An arginine in a loop of the target, next to a glycine and a tyrosine, gives this site its most distinctive feature: a long, positively charged side chain beside a stretch of largely nonpolar strand. The target is an IS200/IS605 family transposase from Chloroflexota, possibly one domain of it, and the binder is a nanobody. Every structure and binding outcome here is a computed prediction, and nothing is measured in an assay.

Target sequence: MPFWRNYYHIVWATKNREPFITPTIEPRLFAYIVRKSAELGAYVYAIDGWTEHTHAVAAIPPHVAVSHWVKTIKGASSHDLNQQGLPSHFAWQRGYGVLTLGQR

Starting nanobody: QVQLAETGGGLVQPGGARTLSCAASESVSIFNEMGWYRQAPGKPRELVAEIDDEGDLTYGDSLKGRFTISRDNAANTVNLQMNNLAPEDTALYYCNANLFRGFHPDSYWGQGTQVTVSS

Predicted complex (target, then binder):
């Protein structure tokens, strides 16, 4: 039984750094990411960003690879936004930055 | 600083074929994704084809079946094979490469190479 969580600072960006994340869609996007993360057993302590990128501080369980969490969050969130047409061609750039944070 | 150089453009007849090549000043294997975009006069730039660091391919919606992207690690290029070219394929074709350096998402673009399809 693990007594600690793996904590990460993760950054990812919109495709070609397009300013897709407007103030109108940001609350929907962030809320969706938090909910989707919970489905993977992860906990988002903080999420913030700018028009072309997102920062998250999250605890991700040891059995979930960070790359899988990122891929799932990106795929699901872009699909959700594109289903709403906000914007009609929302896309994330491949890749992400990650820093492992200390335990405890 | 990454530099991208496109070659292979020019004049081609309808129904013809062309291969565009993009050379990079860094190994093409380091990029999270590389691809080709195009822009016709008065139109927005659009995705033609893209290959990512896992080898997954994405093609633009209107280009199904006619264009093929590939990465050649030995030549250090990303290539676009274009077949059955039509006048609507006339555009300036740009190479693009994207890479996360630490927490910094970088996007690089070439100068573009013109493909003109005319009789």
């Amino acid at each position: 039984m693990p007594f600690w969580r793996n904590y990460y600072h993760i950054v990812w960006a919109t495709k070609n750094r397009e300013p897709f994340i407007t103030p109108t869609i940001e609350p929907r996007l962030f809320a969706y990411i938090v909910r989707k993360s919970a489905e993977l057993g992860a906990y988002v302590y903080a999420i913030d960003g700018w028009t072309e990128h997102t920062h998250a501080v999250a605890a991700i369980p040891p059995h979930v690879a960070v790359s899988h969490w990122v891929k799932t969050i990106k795929g699901a969130s872009s699909h959700d936004l594109n289903q709403q047409g906000l914007p009609s061609h929302f896309a994330w750039q491949r890749g992400y930055g990650v820093l492992t944070l200390g335990q405890r | 600083q990454v530099q991208l150089a496109e070659t292979g453009g020019g004049l081609v007849q309808p129904g013809g074929a062309r291969t565009l090549s993009c050379a990079a000043s860094e190994s093409v294997s380091i990029f999270n994704e590389m691809g080709w975009y195009r822009q016709a006069p008065g139109k927005p730039r659009e995705l033609v084809a893209e290959i990512d660091d896992e080898g997954d391919l994405t093609y633009g919606d209107s280009l199904k079946g006619r264009f093929t992207i590939s990465r050649d690690n030995a030549a250090n290029t990303v290539n676009l094979q274009m077949n059955n070219l039509a006048p609507e394929d006339t555009a300036l074709y740009y190479c693009n490469a994207n890479l996360f350096r630490g927490f910094h998402p970088d996007s690089y673009w070439g100068q573009g190479t013109q493909v003109t399809v005319s009789s």

Numbering runs sequentially along each chain, without an antibody scheme. The arginine is target Arg94, met in the starting model by binder Asn32 and Glu33 of CDR1 and Asp52 of CDR2. Binder Glu33 and Glu50 form salt bridges with target Lys15, while CDR3 lies across the target's strands and neighbouring loops. Each trial makes replacements in the parent, meaning the best binder so far.

Trial 1. How would you characterise the effect of Asn32 to Leu, Phe100 to Asn, Arg101 to His and His104 to Ser?

Result: Unfavourable; predicted binding suffers greatly. In the parent, Asn32 rests against target Arg94 and Gly95, and Phe100 of CDR3 covers target Val11, Trp12, Ala13, Gly95 and Tyr96. Binder Arg101 and His104 make no lasting contact. The variant cannot be placed reliably. A small amide may suit the surface under Phe100 poorly, but the replacements cannot be judged separately.

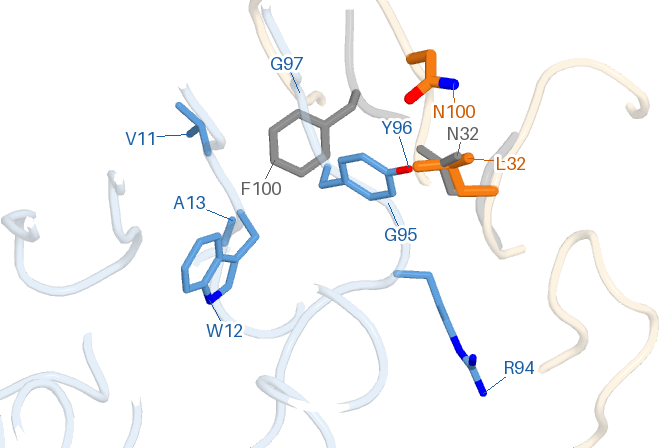
Phe100 to Asn and Asn32 to Leu, laid onto the parent's pose near target Val11, Trp12 and Arg94, with old side chains gray, new ones orange and target residues blue. Throughout, dashed lines are the polar contacts of just the one model drawn; the text counts only contacts that most of the models share.

Trial 2. Would Phe100 to Tyr with Pro105 to Gly be expected to mature affinity?

Result: No, predicted affinity erodes sharply. The parent's Pro105, in CDR3, sits against target Ala13 and Arg17, with a backbone hydrogen bond to the latter. The variant's position is uncertain. Glycine may loosen a loop that proline stiffens, or tyrosine's hydroxyl may be hard to accommodate.

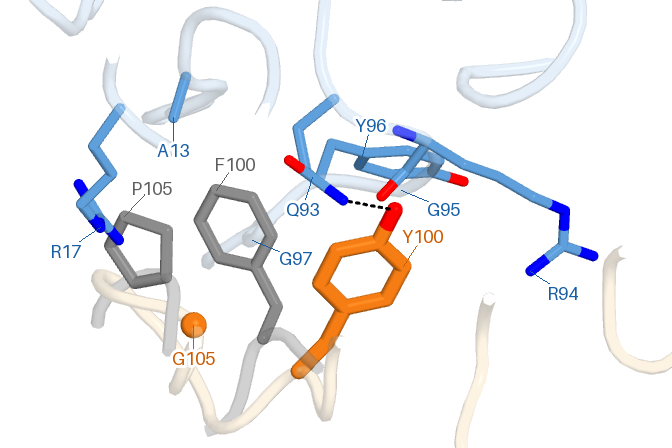
Phe100 to Tyr and Pro105 to Gly, with target Ala13, Arg17 and Tyr96.

Trial 3. Is the variant with Asn32 to Asp, Leu99 to Ile, Phe100 to Asn and Gly102 to Leu an improvement or a regression?

Result: A large predicted regression, with no dependable binding arrangement. In the parent's CDR3, Leu99 only grazes target Gln93, and Gly102 grazes target Gly97. An aspartate near target Arg94 looks chemically reasonable, but any benefit could be masked by the other replacements, including the loss of Phe100's broad packing.

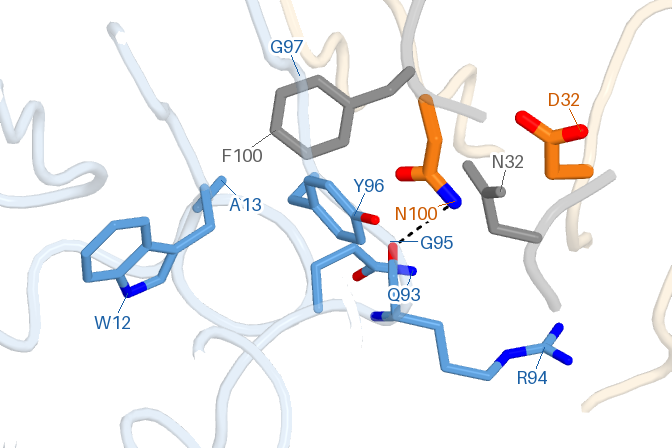
Phe100 to Asn and Asn32 to Asp, with target Trp12, Arg94 and Tyr96.

Trial 4. What does Leu99 to Phe do to binding?

Result: The effect is neutral; predicted binding is essentially unaltered, and the parent stays. Phenylalanine brushes target Gln93 as lightly as leucine does. This position seems peripheral enough that extra bulk neither helps nor obstructs.

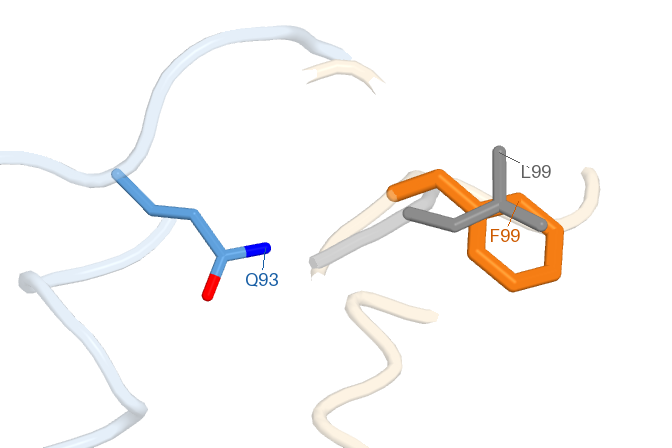
Leu99 to Phe beside target Gln93.

Trial 5. Do Asn32 to Ser, Phe100 to Leu, Gly102 to Gln and Pro105 to Val amount to affinity maturation?

Result: No, computed affinity falls steeply, and the model finds no convincing fit. Leucine and valine preserve the nonpolar character of binder Phe100 and Pro105, but not their shapes against the target around Ala13. Shape may matter, although the other two replacements cloud that inference.

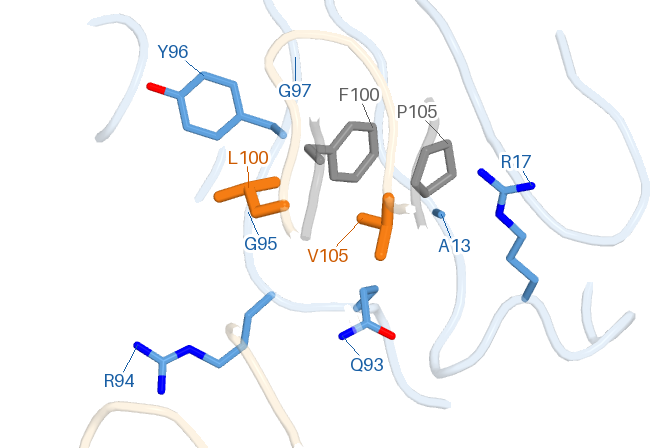
Phe100 to Leu and Pro105 to Val, with target Ala13, Arg17 and Tyr96.

Trial 6. Does Asn98 to Thr with Pro105 to Ser improve on the parent or fall behind it?

Result: It falls far behind in predicted binding, and its placement is unresolved. The parent's Asn98, in CDR3, hydrogen bonds to target Asn16 and lies against target Gln93. The shorter threonine may not reach its partner, while serine lacks the ring that Pro105 sets against target Ala13 and Arg17. Either could be responsible.

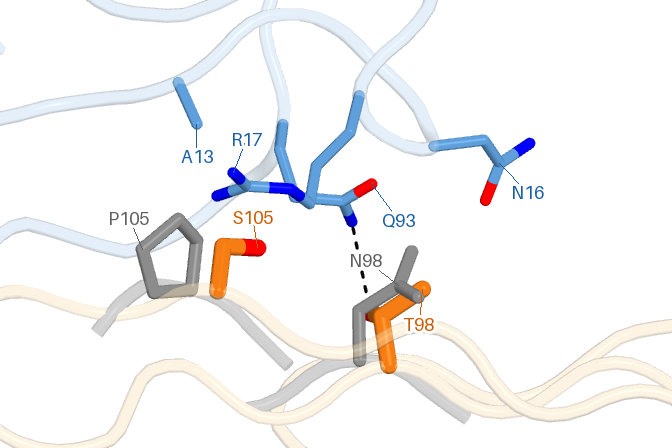
Pro105 to Ser and Asn98 to Thr, with target Ala13, Asn16, Arg17 and Gln93.

Trial 7. How does binding respond to Glu33 to Leu, Asp56 to Glu, Phe100 to Lys and Gly102 to Met?

Result: Very unfavourably in the prediction, which yields no trustworthy complex. Leucine cannot reproduce Glu33's salt bridge with target Lys15, and lysine brings a charge to the largely nonpolar patch under Phe100. Both are plausible costs. Binder Asp56, in CDR2, has no persistent contact to lose.

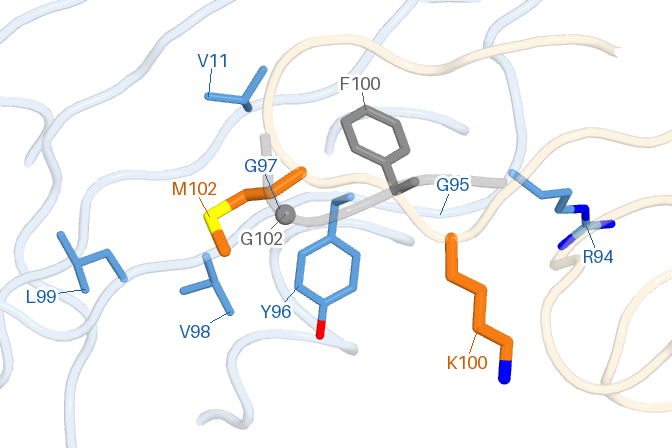
Phe100 to Lys and Gly102 to Met, laid onto the parent's pose near target Val11, Tyr96 and Gly97.

Trial 8. Would Asn98 to Tyr count as an affinity-maturing replacement?

Result: No, it erodes predicted affinity, and the binding geometry becomes uncertain. Here a single replacement accounts for the loss. Asparagine's compact amide fits by target Asn16 and Gln93, whereas a tyrosine ring is probably too bulky to keep that hydrogen-bonding arrangement.

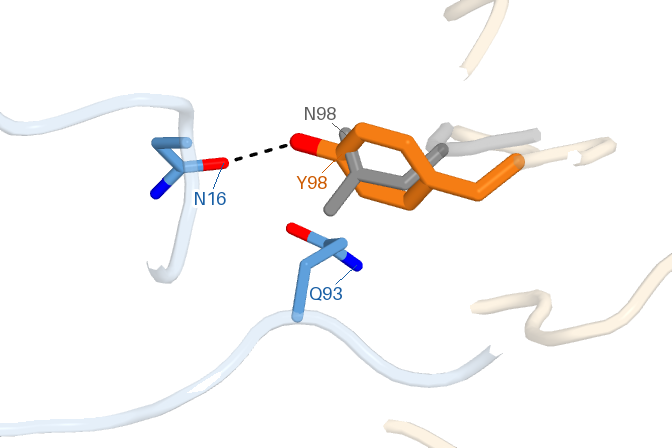
Asn98 to Tyr, with target Asn16 and Gln93.

Trial 9. Is Asn98 to Tyr combined with Phe100 to Asn a step forward or back?

Result: A long step back in predicted binding, again without a reliable placement. The loss exceeds that from Tyr98 alone, suggesting that giving up Phe100's packing around target Val11 and Trp12 for a small polar group carries its own cost.

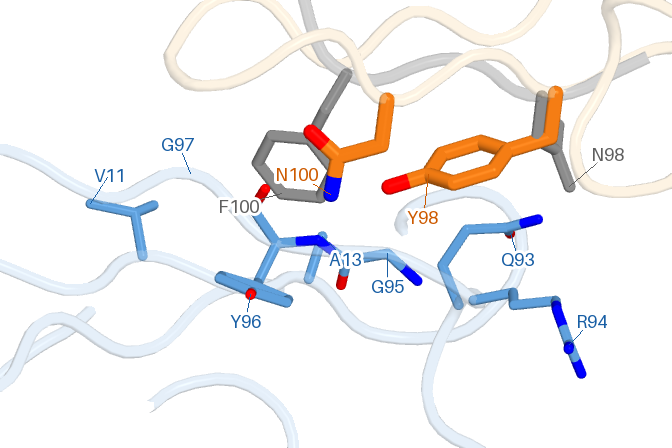
Phe100 to Asn and Asn98 to Tyr, with target Val11, Gln93 and Tyr96.

Trial 10. How would you describe the effect of Phe100 to Met?

Result: Favourable; predicted binding improves, and this variant becomes the parent. Methionine keeps contact with target Trp12, Gly95 and Tyr96 but gives up Val11 and Ala13. Further along CDR3, Asp106 gains a backbone hydrogen bond to target Gln93, and Ser107 settles against target Asn16 and Arg17. A flexible, unbranched, nonpolar side chain may let the whole loop seat better, even while covering less surface itself.

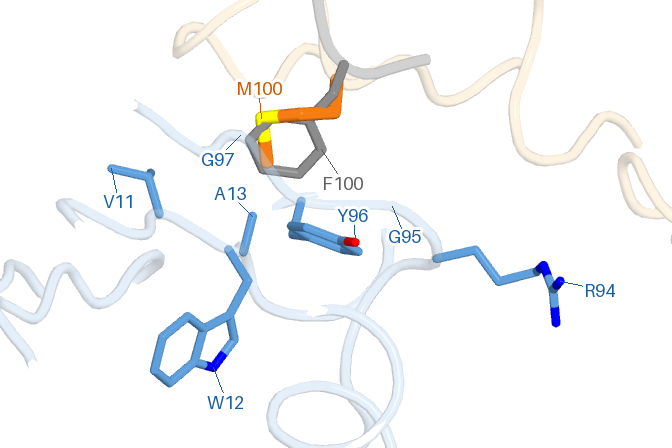
Phe100 to Met, with target Val11, Trp12, Ala13, Gly95 and Tyr96.

Trial 11. Does Glu54 to Asp mature affinity?

Result: No, predicted affinity stays about flat, so the parent is retained. Both acids at this CDR2 position lie against target Arg94 and form a salt bridge with it, and neighbouring binder Asp53 gains packing there in the variant. The long arginine can apparently meet a carboxylate at either reach.

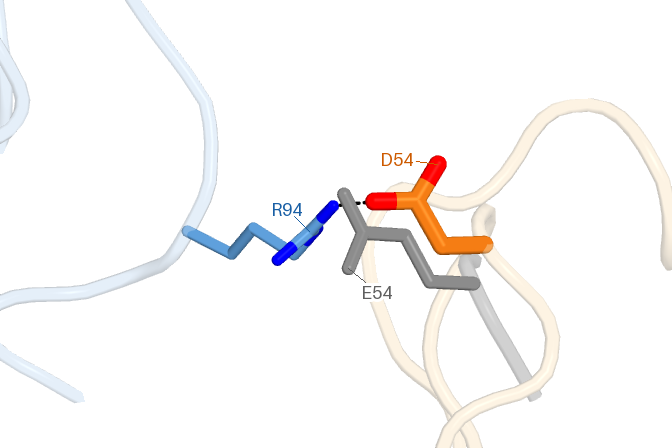
Glu54 to Asp beside target Arg94.

Trial 12. Is Asn98 to Leu with Ser107 to Arg an improvement or a regression?

Result: A severe regression in computed binding, with no secure docking. Leucine cannot make Asn98's side-chain hydrogen bond to target Asn16. Arginine also puts a large positive group where Ser107 nestles against target Asn16 and Arg17, so crowding or repulsion may contribute.

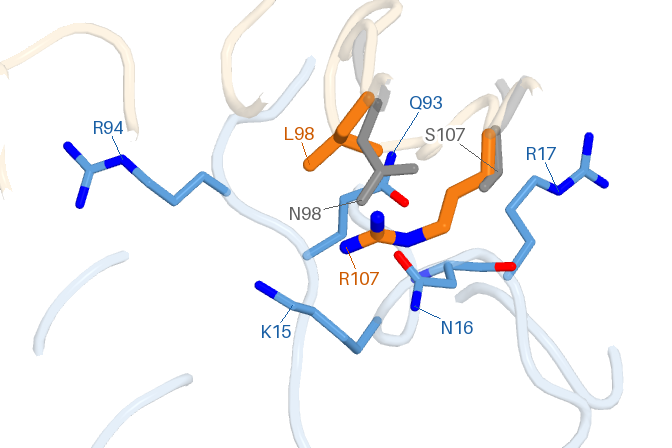
Ser107 to Arg and Asn98 to Leu, laid onto the parent's pose near target Asn16, Arg17 and Gln93.

Trial 13. What is the effect of Asn98 to Leu together with Met100 to Ile?

Result: Strongly unfavourable for predicted binding, and the variant's location is doubtful. Isoleucine branches close to the backbone and may not follow methionine's path along target Trp12, Gly95 and Tyr96. However, Leu98 also appears in the previous loss, so isoleucine cannot be singled out.

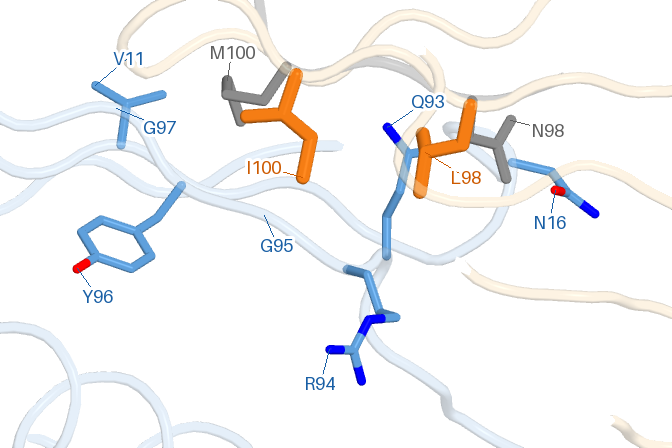
Met100 to Ile and Asn98 to Leu, laid onto the parent's pose near target Asn16, Gln93 and Tyr96.

Trial 14. Would Met100 to His be considered affinity maturing?

Result: No, it erodes predicted affinity heavily, leaving no credible bound arrangement. Since phenylalanine is tolerated here, a ring as such is unlikely to be the problem. Histidine's polar nitrogens more probably suit the packing against target Trp12 and Tyr96 poorly.

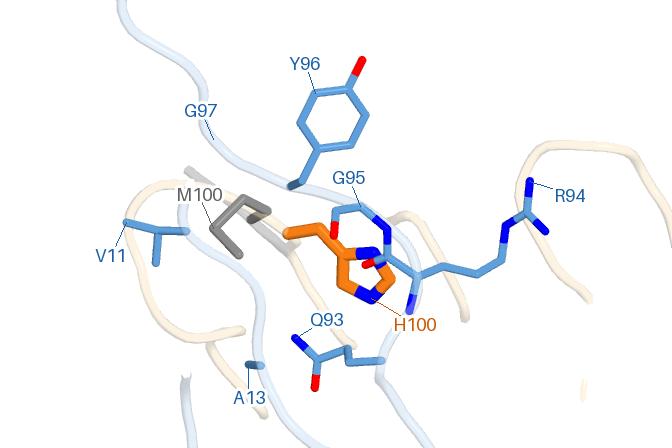
Met100 to His, laid onto the parent's pose near target Val11, Gly95 and Tyr96.

Trial 15. Do Asn32 to Tyr, Asp53 to Ser, Asn96 to Gln and Asp106 to Tyr advance binding or set it back?

Result: They set predicted binding far back, and the model cannot settle the complex. In the parent, Asn32 touches target Arg94, Asp53 forms a salt bridge with it, Asn96 skims target Asn16, and Asp106 bonds through its backbone to target Gln93. The lost charge and the bulky tyrosines are all possible causes.

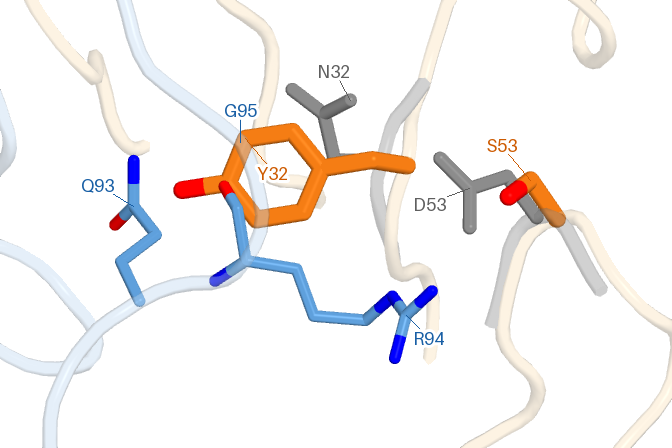
Asn32 to Tyr and Asp53 to Ser, laid onto the parent's pose near target Gln93, Arg94 and Gly95.

Trial 16. How would you characterise Leu99 to Val with Asp106 to Gly?

Result: Favourable; modelled binding improves, and both replacements pass into the new parent. Valine, like leucine, scarcely reaches target Gln93. Glycine retains the hydrogen bond to Gln93, which needs only backbone, and binder Asp53 gains packing on target Arg94. Such similar contacts do little to explain the gain, and neither replacement can take sole credit.

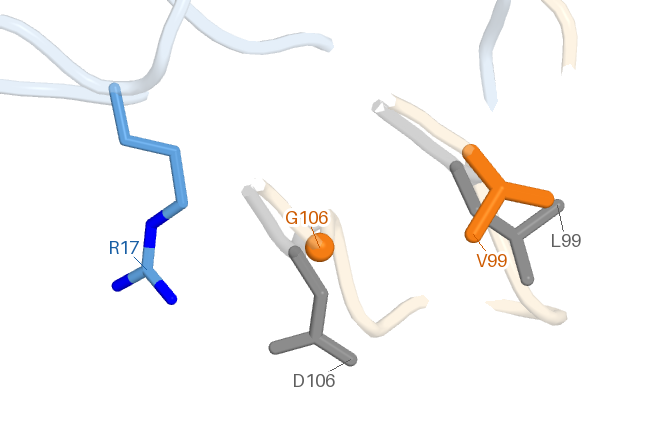
Asp106 to Gly and Leu99 to Val, with target Arg17.

Trial 17. Would Ile30 to Ser, Asp52 to Asn, Glu54 to Asp and Phe103 to Leu together mature affinity?

Result: Yes, predicted affinity matures, and all four are carried forward. In CDR3, Leu103 covers the same strand residues as phenylalanine: target His9, Val11, Gly97, Val98 and Leu99. Binder Asn52 still lies against target Arg94 but loses the salt bridge, while Asp54 keeps its salt bridge but loses its packing. Binder Met100 shifts from target Gly95 to Gly97, and position 30 in CDR1 has no steady contact either way. Asp54 alone was neutral in an earlier parent, and the source of this gain remains unclear.

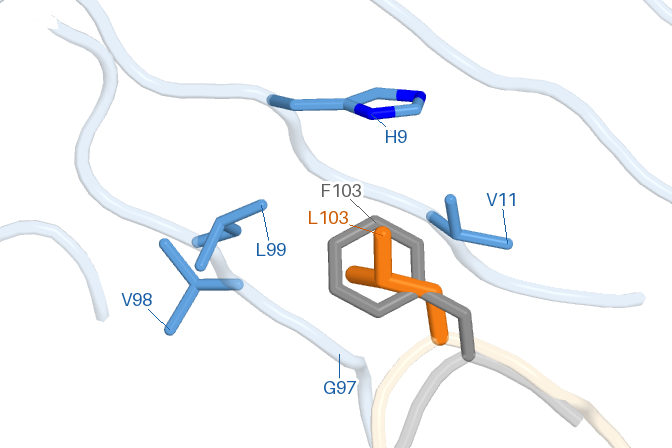
Phe103 to Leu, with target His9, Val11, Gly97, Val98 and Leu99.

This variant is the best design overall, with a confidently modelled interface and far better predicted binding than the start. It carries Ser30, Asn52, Asp54, Val99, Met100, Leu103 and Gly106.

Final nanobody: QVQLAETGGGLVQPGGARTLSCAASESVSSFNEMGWYRQAPGKPRELVAEINDDGDLTYGDSLKGRFTISRDNAANTVNLQMNNLAPEDTALYYCNANVMRGLHPGSYWGQGTQVTVSS

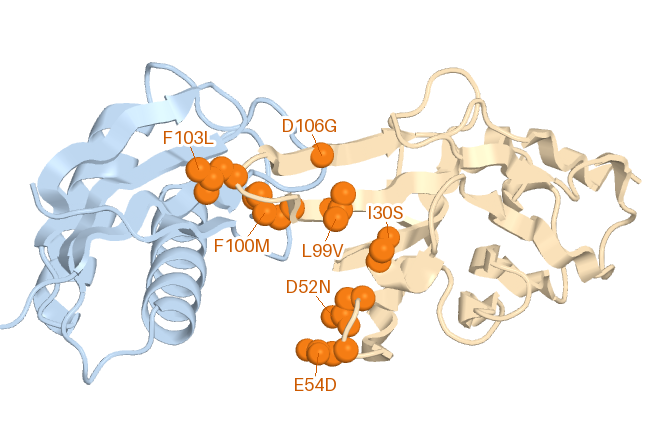
The final complex, with the target pale blue, the binder pale orange and side chains that differ from the start as orange spheres.

So what does this target want? On its strands, the predictions favour nonpolar side chains from CDR3: methionine at binder position 100, against target Val11, Trp12, Tyr96 and Gly97, and leucine or phenylalanine at 103. On its loops, they favour retaining binder Asn98, which hydrogen bonds to target Asn16 and Gln93, with Pro105 and a small Ser107 by target Arg17, although those two are only ever replaced in combination. Binder position 106 contributes through its backbone, and 99 tolerates several nonpolar sizes.

The best model meets target Lys15 with binder Glu33 and Glu50, and target Arg94 with Asp53 and Asp54, while binder position 52 can be uncharged. Framework Tyr37 and Trp109 support target Asn16. The predictions argue most directly against a polar side chain at binder position 100 and a bulky ring at 98, and, less certainly, against losing Pro105 or adding positive charge beside target Arg17.